# How a three-helix minibinder meets the PAI 1 surface

## The starting design and how it sits

The target is the protease synthase and sporulation negative regulatory protein PAI 1 from Bacteroidota, possibly one domain of it. The binder is a 64-residue minibinder. All structures and binding outcomes in this document are computational predictions, not laboratory measurements.

Target sequence: MVTIQRVQHSEADTLLAFSKKTFYEFFDHLNEPANMEAYSSVAFTPQRIRSELSNPNSEFYFAMLDNEVVGYLKLNFNDAQTEFKDTNAIEVERIYVSGEHHGKRIGKQLMDFALDIARAKQLEYVWLGVWEHNDKAMGFYERYGFEICGSHEFMLGDDLQTDLLMKKMLV

Starting design: MEKFDYERFKELVQAIKDDDSPETRQALKNYARDYLSQFNLTAGEIRQYQYFLYFLYKILLSQN

Structure prediction before any mutation:
Amino acid sequence: MVTIQRVQHSEADTLLAFSKKTFYEFFDHLNEPANMEAYSSVAFTPQRIRSELSNPNSEFYFAMLDNEVVGYLKLNFNDAQTEFKDTNAIEVERIYVSGEHHGKRIGKQLMDFALDIARAKQLEYVWLGVWEHNDKAMGFYERYGFEICGSHEFMLGDDLQTDLLMKKMLV
Amino acid sequence: MEKFDYERFKELVQAIKDDDSPETRQALKNYARDYLSQFNLTAGEIRQYQYFLYFLYKILLSQN
């Protein structure tokens, strides 16, 4: 049975370890440990994780199965939101599920939990970003009633990338 | 769902090193797109992995 619980500041090392684990699982067939470590030592630092956990307008939650962290959720409120900054909304910035557990509906449980928080706070909508080419993720969010409402562009080197913004109205 | 094919990624970067053109650049972008679009991830998660692929690309460009 999966349970969802708030991540505490004292659990920063656990969150860091899980974030690295999911990154290594994503690229587990690369077989380039030196390059993996060179990148991960800069991308996943204790300082970054502690900074994120210290923001009063961001909340992290673990999905737990038999005392194992199997996923996590990052929610942003108010000025911690990466777009809009509407006080009547929340952003689902991150939903991670360990690859070992993808067939166990953990992503659904994390999304349901986020929607439950938004309803308990009587918010007007929940929103998220999704990469424009990630049709699988968009299909998942569309089944939850999210609809495209905008876009955000950024540069990766000299390559333009576009994220779509999706919103689910709650009432 | 296909696993990341690092040997193919290296070949595509080598093609850019051999002939830096819109066609060779697009071939690499297409492979990265095909790989990353398989996953049910938020934009923030995808961005982290895009940065890693860009990091690998830069390392491979600088070799030799």

The binder's helix 3 does much of the work. Its Phe52 and Tyr49 lie among the target's helical aromatics, including Phe23, with Phe27 and Leu30 nearby. Further along, the binder's Tyr51 and Tyr54 reach target Leu156, and Arg47 forms a salt bridge with target Asp163. Helix 2 faces target Trp131 and His133, and the loop after it runs past Phe26 and Phe140. At the chain start, binder Lys3 and Phe4 meet target His29, Phe27 and Leu30.

Each mutant below is built on the current lead, which is replaced only by a mutant that ranks higher.

## Helix 3 and the aromatic groove

The first mutant is A43L+F52Q. Ala43 shares a backbone-to-backbone hydrogen bond with target Gly129 and touches Val130 and Asp163; Phe52 fills a pocket made by Phe23, Phe27, Leu30, Met36 and Tyr39. The mutant ranks lower, and the starting design remains the current lead. Leu43 keeps its predecessor's contacts, but Gln52 loses Leu30 and Met36. A polar side chain probably suits this greasy pocket poorly, though the two mutations are not separated.

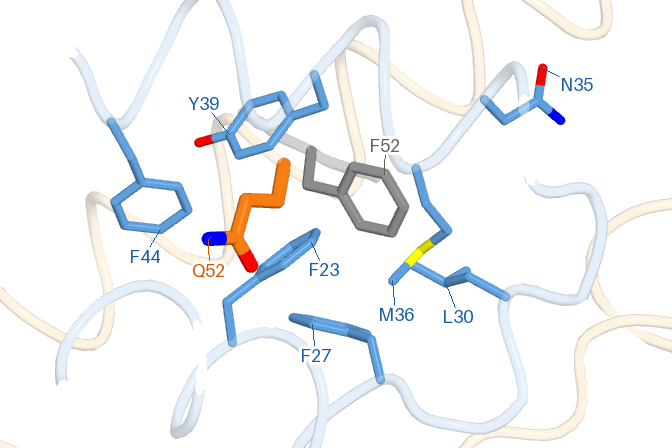
Close-up of F52Q near target Phe23, Phe27, Met36 and Tyr39, with the old side chain gray, the new one orange and the target's residues blue. Each close-up shows one of several predicted models, with close polar atoms joined by dashes; some don't hold up in repeat predictions, and the text doesn't count them.

Next comes Y49L+Y51N, also on helix 3. Tyr49 lies against target Phe23, Phe26 and Phe27, while Tyr51 touches Tyr39 and Leu156. The pair is favored by the calculation and becomes the current lead. Leu49 holds all three phenylalanines; Asn51 keeps Tyr39 but gives up Leu156. Leucine's nonpolar side chain evidently still suits the groove, yet the contacts do not explain why the pair improves on two tyrosines.

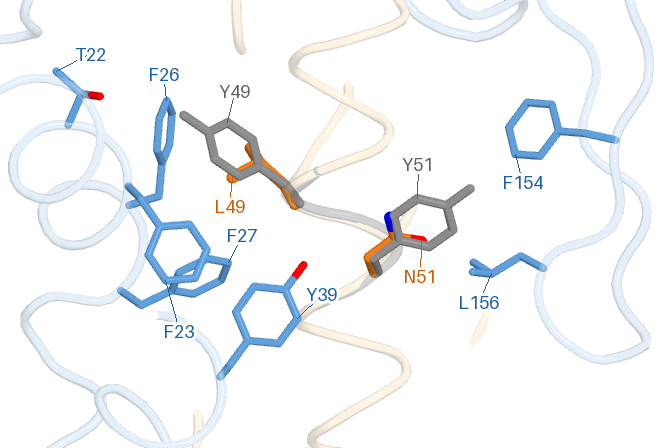
Close-up of Y49L and Y51N beside target Phe23, Phe26, Phe27, Tyr39 and Leu156.

D18E+Q48E follows. Asp18, on helix 1, has no steady contact with the target, and Gln48 rests on target Phe44. This mutant ranks level with the current lead, which stays in place. Glu18 remains without a contact, whereas Glu48 trades Phe44 for a salt bridge with target Arg48. That attraction may roughly pay for the lost contact.

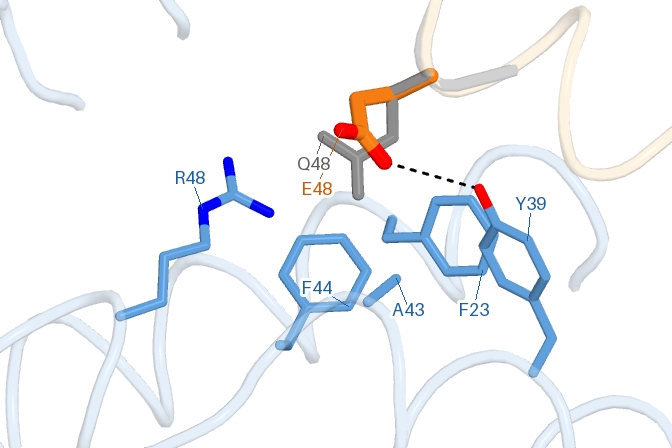
Close-up of Q48E near target Phe44 and Arg48.

In P22E+I59K, Pro22 on helix 2 has no steady target contact, and Ile59, near the end of helix 3, only grazes target Asn35. The calculation sees no real difference, so the lead is unchanged. Glu22 still touches nothing and Lys59 still grazes Asn35, which fits two positions at the margin of the interface.

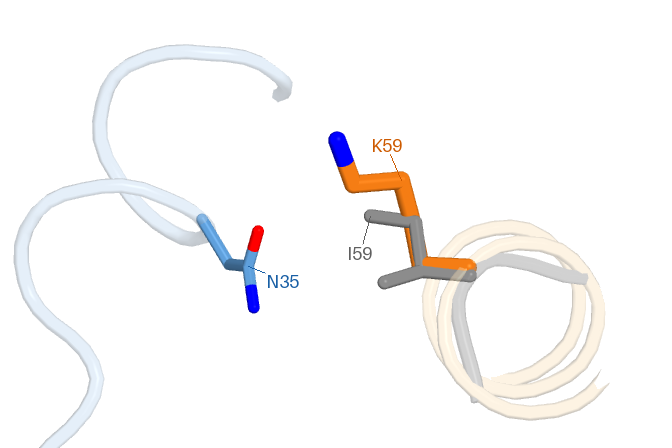
Close-up of I59K beside target Asn35.

## The strand edge and the helix 1 side

E45I+Y54I changes two more helix 3 residues. Glu45 lies against target Arg94 and Tyr96 and hydrogen-bonds to the backbone of Ile95; Tyr54 covers Leu156 and Gly157. The mutant is expected to reduce affinity and is not carried forward. Ile45 retains only Arg94, and Ile54 only Leu156. Isoleucine cannot replace glutamate's hydrogen bond or its charge beside an arginine, a likely part of the cost, but Y54I may contribute too.

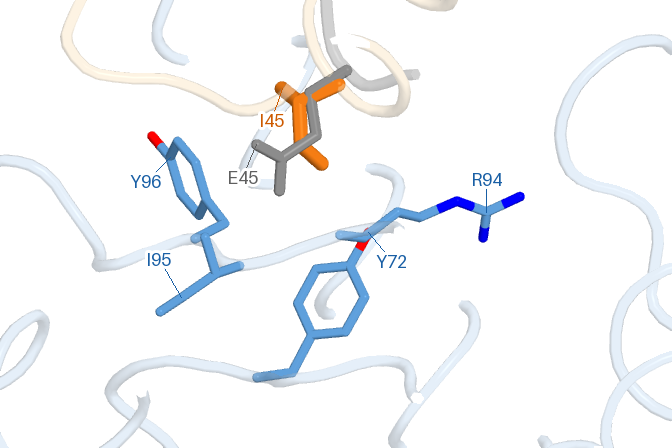
Close-up of E45I near target Arg94, Ile95 and Tyr96.

Y6R+Q50L pairs a helix 1 residue with one on helix 3. Tyr6 sits against target Leu30 and Glu32, and Gln50 hydrogen-bonds to Gln161. The result is a tie, leaving the current lead where it was. Arg6 leaves Leu30 but forms a salt bridge with Glu32 and a hydrogen bond to the backbone of Asn31. Leu50 swaps its polar partner for contact with Trp131 and Leu156. New contacts plausibly balance lost ones.

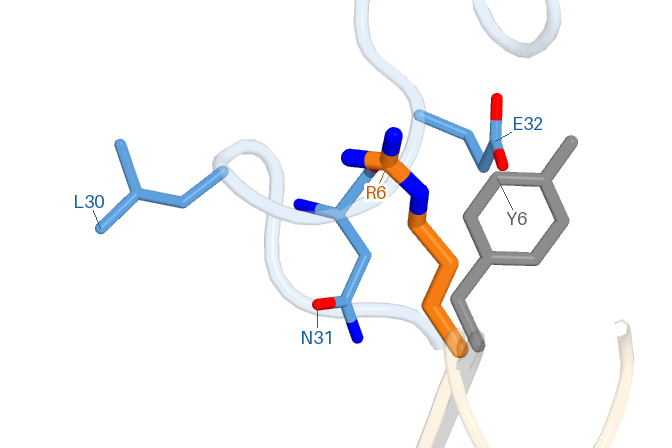
Close-up of Y6R near target Leu30, Asn31 and Glu32.

## The central pocket, the chain start and nearby charges

L41S+F52K touches the loop before helix 3 and the central pocket together. Leu41 lies against target Phe26 and Tyr96, with its backbone hydrogen-bonded to Asn134; Phe52 still occupies the pocket of Phe23, Phe27, Leu30, Met36 and Tyr39. The mutant ranks far lower, and the lead stands. The prediction no longer settles on one way of binding, so new contacts cannot be read. Placing a charged lysine among nonpolar side chains is a likely problem, but L41S could share the blame.

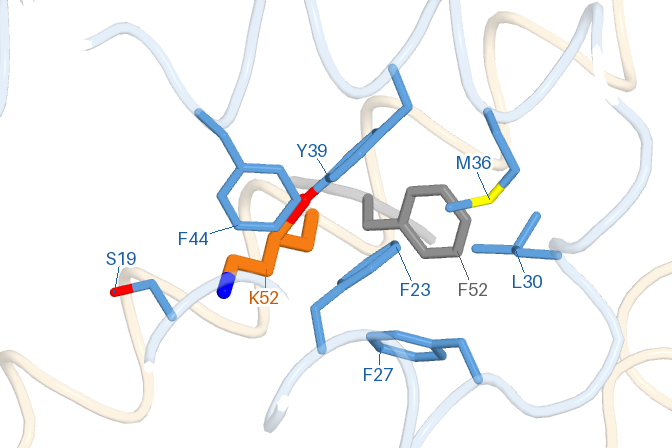
Close-up of F52K near target Phe23, Phe27, Leu30, Met36 and Tyr39.

K3E+R47I alters two positively charged residues. Lys3 lies against target His29, while Arg47 touches Phe154 and forms a salt bridge with Asp163. The calculation strongly disfavors this mutant, so the lead is kept. Again the binding pose is too uncertain to interpret contact by contact. Isoleucine cannot form the salt bridge to Asp163, which may matter, although K3E is changed at the same time.

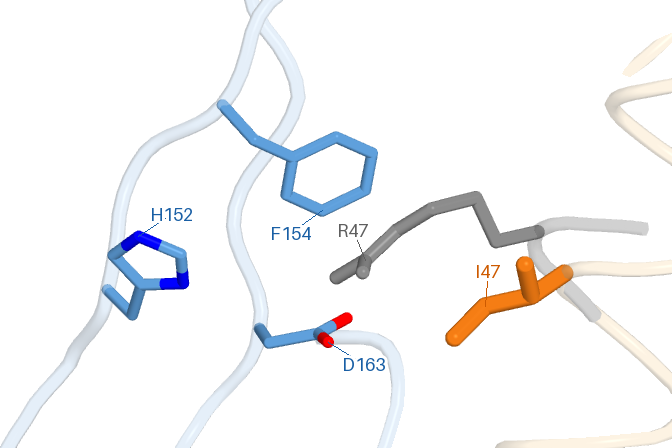
Close-up of R47I near target Phe154 and Asp163.

K3T+R33A returns to Lys3 and adds Arg33, a helix 2 residue lying against target Trp131 and His133. It ranks about even with the current lead, which is retained. Thr3 still meets His29, and Ala33 keeps Trp131 but loses His133. The surviving contacts may be why so little changes.

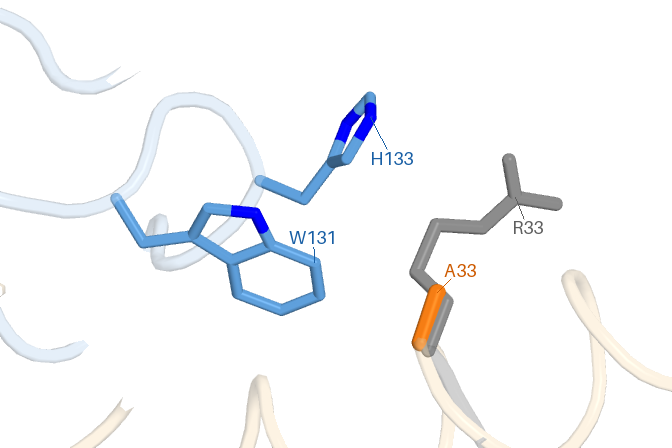
Close-up of R33A near target Trp131 and His133.

Q48R+F55H is next on helix 3. Gln48 rests on target Phe44, and Phe55 touches Asn35 and Tyr39. This mutant ranks lower and is set aside. Arg48 keeps Phe44 but comes close to target Arg94, and His55 keeps only Tyr39. Repulsion between the two like-charged arginines is a plausible cost, with F55H an unseparated second suspect.

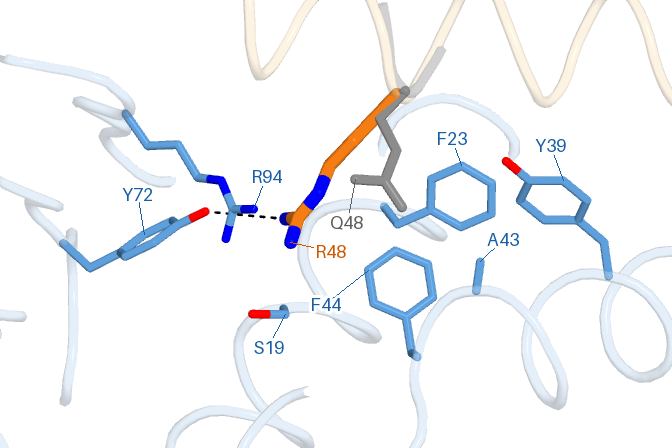
Close-up of Q48R near target Phe44, Tyr72 and Arg94.

## Helix 2 and the loop that follows

N40I+I59K joins the loop to the far end of helix 3. Asn40 touches target Phe140; Ile59 grazes Asn35. The mutant is expected to enhance affinity and becomes the current lead. Ile40 now reaches Lys136 and Ala137 as well as Phe140, while Lys59 still only grazes Asn35. A larger nonpolar surface probably helps at position 40. I59K made no visible difference beside P22E, which points toward N40I without proving it.

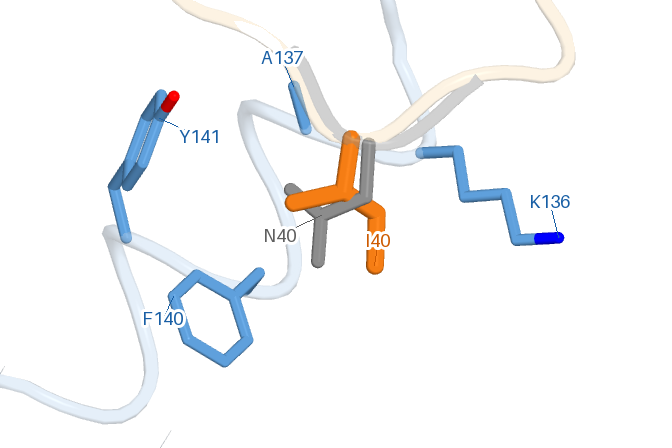
Close-up of N40I near target Lys136, Ala137 and Phe140.

A32Q+R33I changes neighbors on helix 2. Ala32 has no steady target contact, and Arg33 lies against Trp131 and His133. The calculation favors this pair, and it takes over as the current lead. Gln32 now grazes Trp131, while Ile33 keeps both of arginine's contacts. A nonpolar side chain may suit the broad face of tryptophan better than a charged one, but the gain belongs to the pair.

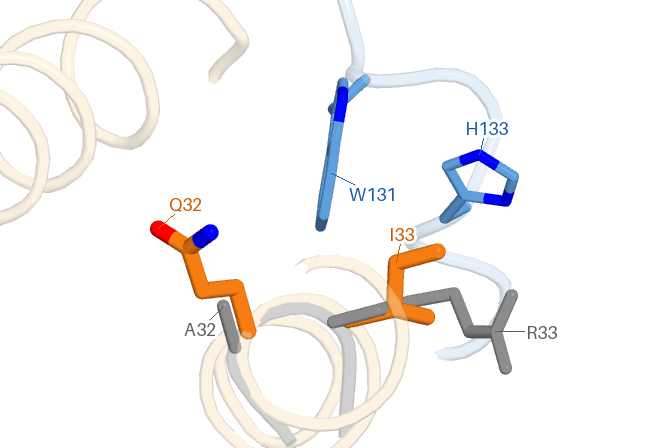
Close-up of R33I and A32Q beside target Trp131 and His133.

In I33V+Y35I, Ile33 covers Trp131 and His133, and Tyr35 hydrogen-bonds to the backbone of target Phe26. The mutant ranks lower, so the lead holds. Val33 touches the same two residues, but Ile35 makes no steady contact. Isoleucine has no polar group to replace tyrosine's hydrogen bond, the likelier loss here.

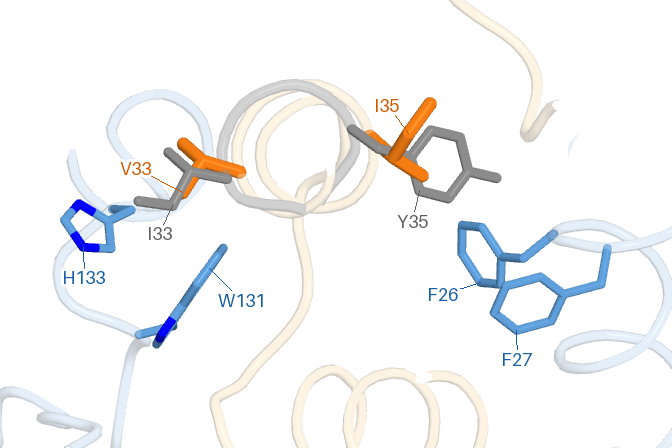
Close-up of I33V and Y35I near target Phe26, Trp131 and His133.

## From the chain start to the strand edge

F4I+L56A trims two nonpolar residues. Phe4 lies against target Phe27 and Leu30; Leu56, on helix 3, touches Asn35. No clear change in rank results, and the lead is not replaced. Ile4 keeps Phe27 and gains a backbone-to-backbone hydrogen bond with Phe26, while Ala56 loses its contact. The new bond may offset some of what is lost.

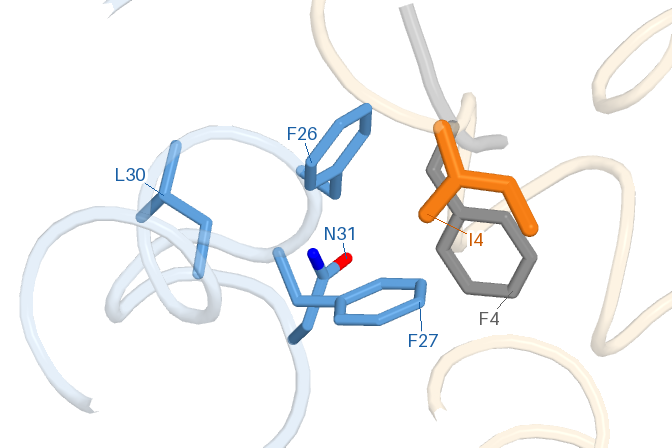
Close-up of F4I near target Phe26, Phe27 and Leu30.

I40T+E45K revisits two positions. Ile40 spans target Lys136, Ala137 and Phe140; Glu45 touches Arg94 and hydrogen-bonds to the backbone of Ile95. The calculation disfavors the mutant, and the lead survives. Thr40 loses Lys136. Lys45 gives up both earlier contacts for a hydrogen bond to Thr22 and contact with Phe26 and Tyr96. Threonine's smaller nonpolar surface and the reversed charge at position 45 are both possible causes.

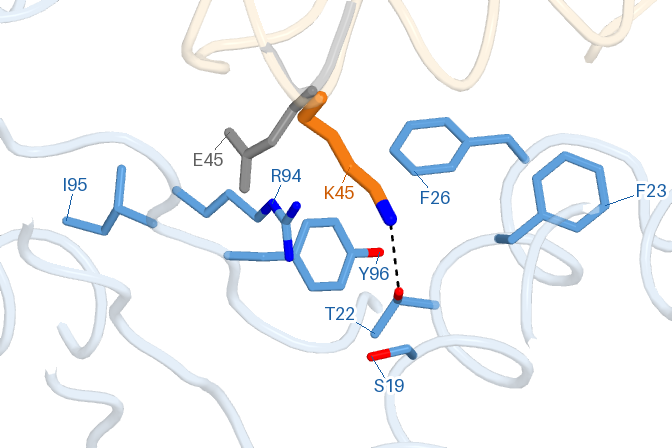
Close-up of E45K near target Thr22, Phe26, Arg94, Ile95 and Tyr96.

S37P+N51D alters helix 2 and helix 3. Ser37 grazes Trp131, His133, Asn134 and Lys136; Asn51 grazes Tyr39 and Leu156. This mutant ranks lower and is dropped. Yet Pro37 sits more firmly on Trp131, His133 and Asn134, and Asp51 hydrogen-bonds to Tyr39. The contacts therefore do not explain the decline; proline's poor fit within helices might.

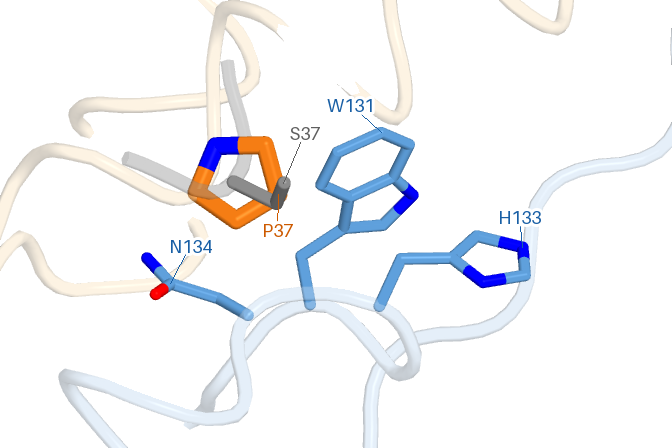
Close-up of S37P near target Trp131, His133 and Asn134.

L49F+Q50N stays on helix 3. Leu49 lies against Phe23, Phe26 and Phe27, and Gln50 touches Leu156 and hydrogen-bonds to Gln161. The pair is expected to reduce affinity, and the lead continues unchanged. Phe49 meets the same phenylalanines, while Asn50 only grazes Trp131, Leu156 and Gln161. Asparagine's shorter side chain may account for the weaker contact, but L49F cannot be cleared.

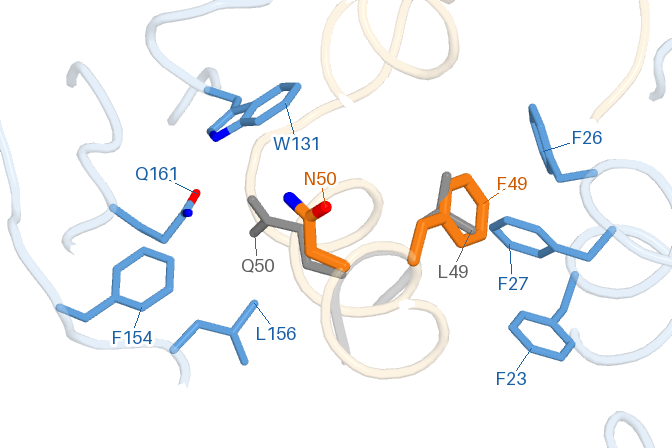
Close-up of L49F and Q50N near target Phe23, Phe26, Phe27, Leu156 and Gln161.

F4D+I46F combines the chain start with helix 3. Phe4 lies on target Phe27 and Leu30, and Ile46 on Trp131. The mutant ranks far lower and is not adopted. Asp4 has no steady target contact; Phe46 still meets Trp131. A charged aspartate is probably ill suited to the nonpolar patch that Phe4 covers, though I46F is not tested apart from it.

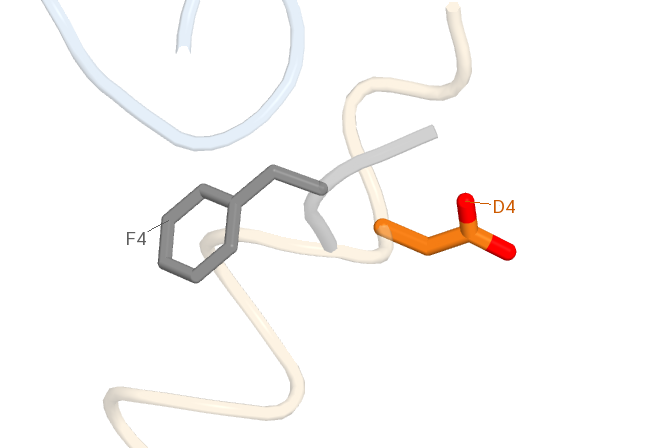
Close-up of F4D with the old binder laid onto the new pose, where no target residue is close enough to be drawn.

## The finished interface

The overall best is the A32Q+R33I mutant, which also carries Y49L, Y51N, N40I and I59K. It ranks far higher than the starting design, and its predicted pose is confident.

Final design: MEKFDYERFKELVQAIKDDDSPETRQALKNYQIDYLSQFILTAGEIRQLQNFLYFLYKKLLSQN

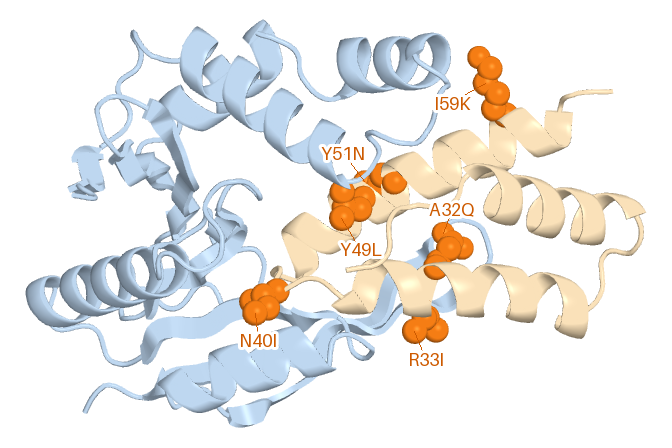
The whole final complex, with the target pale blue, the binder pale orange and the side chains that differ from the start shown as orange spheres.

## What this target wants from a binder

The predictions favor a nonpolar core on helix 3. Position 52 appears to want phenylalanine against Phe23, Phe27, Leu30, Met36 and Tyr39: both mutants with a polar or charged residue there rank lower, each alongside another mutation. Leucine at 49 belongs to the best design, and phenylalanine there appears only in a losing pair.

Around that core, the calculation favors isoleucine at 40, over Lys136, Ala137 and Phe140, and at 33, over Trp131 and His133. Position 4 tolerates phenylalanine or isoleucine, but aspartate is a poor bet.

Polar groups pay where they have a partner. Keeping Glu45 near Arg94 and the Ile95 backbone, Arg47 opposite Asp163, and Tyr35 bonded to the Phe26 backbone is the safer choice, though every change at these positions came with another. Extra positive charge at 48, near Arg94, is probably best avoided, on the evidence of one paired mutant. Positions 6, 18, 22 and 59 look more forgiving and offer room for other design needs.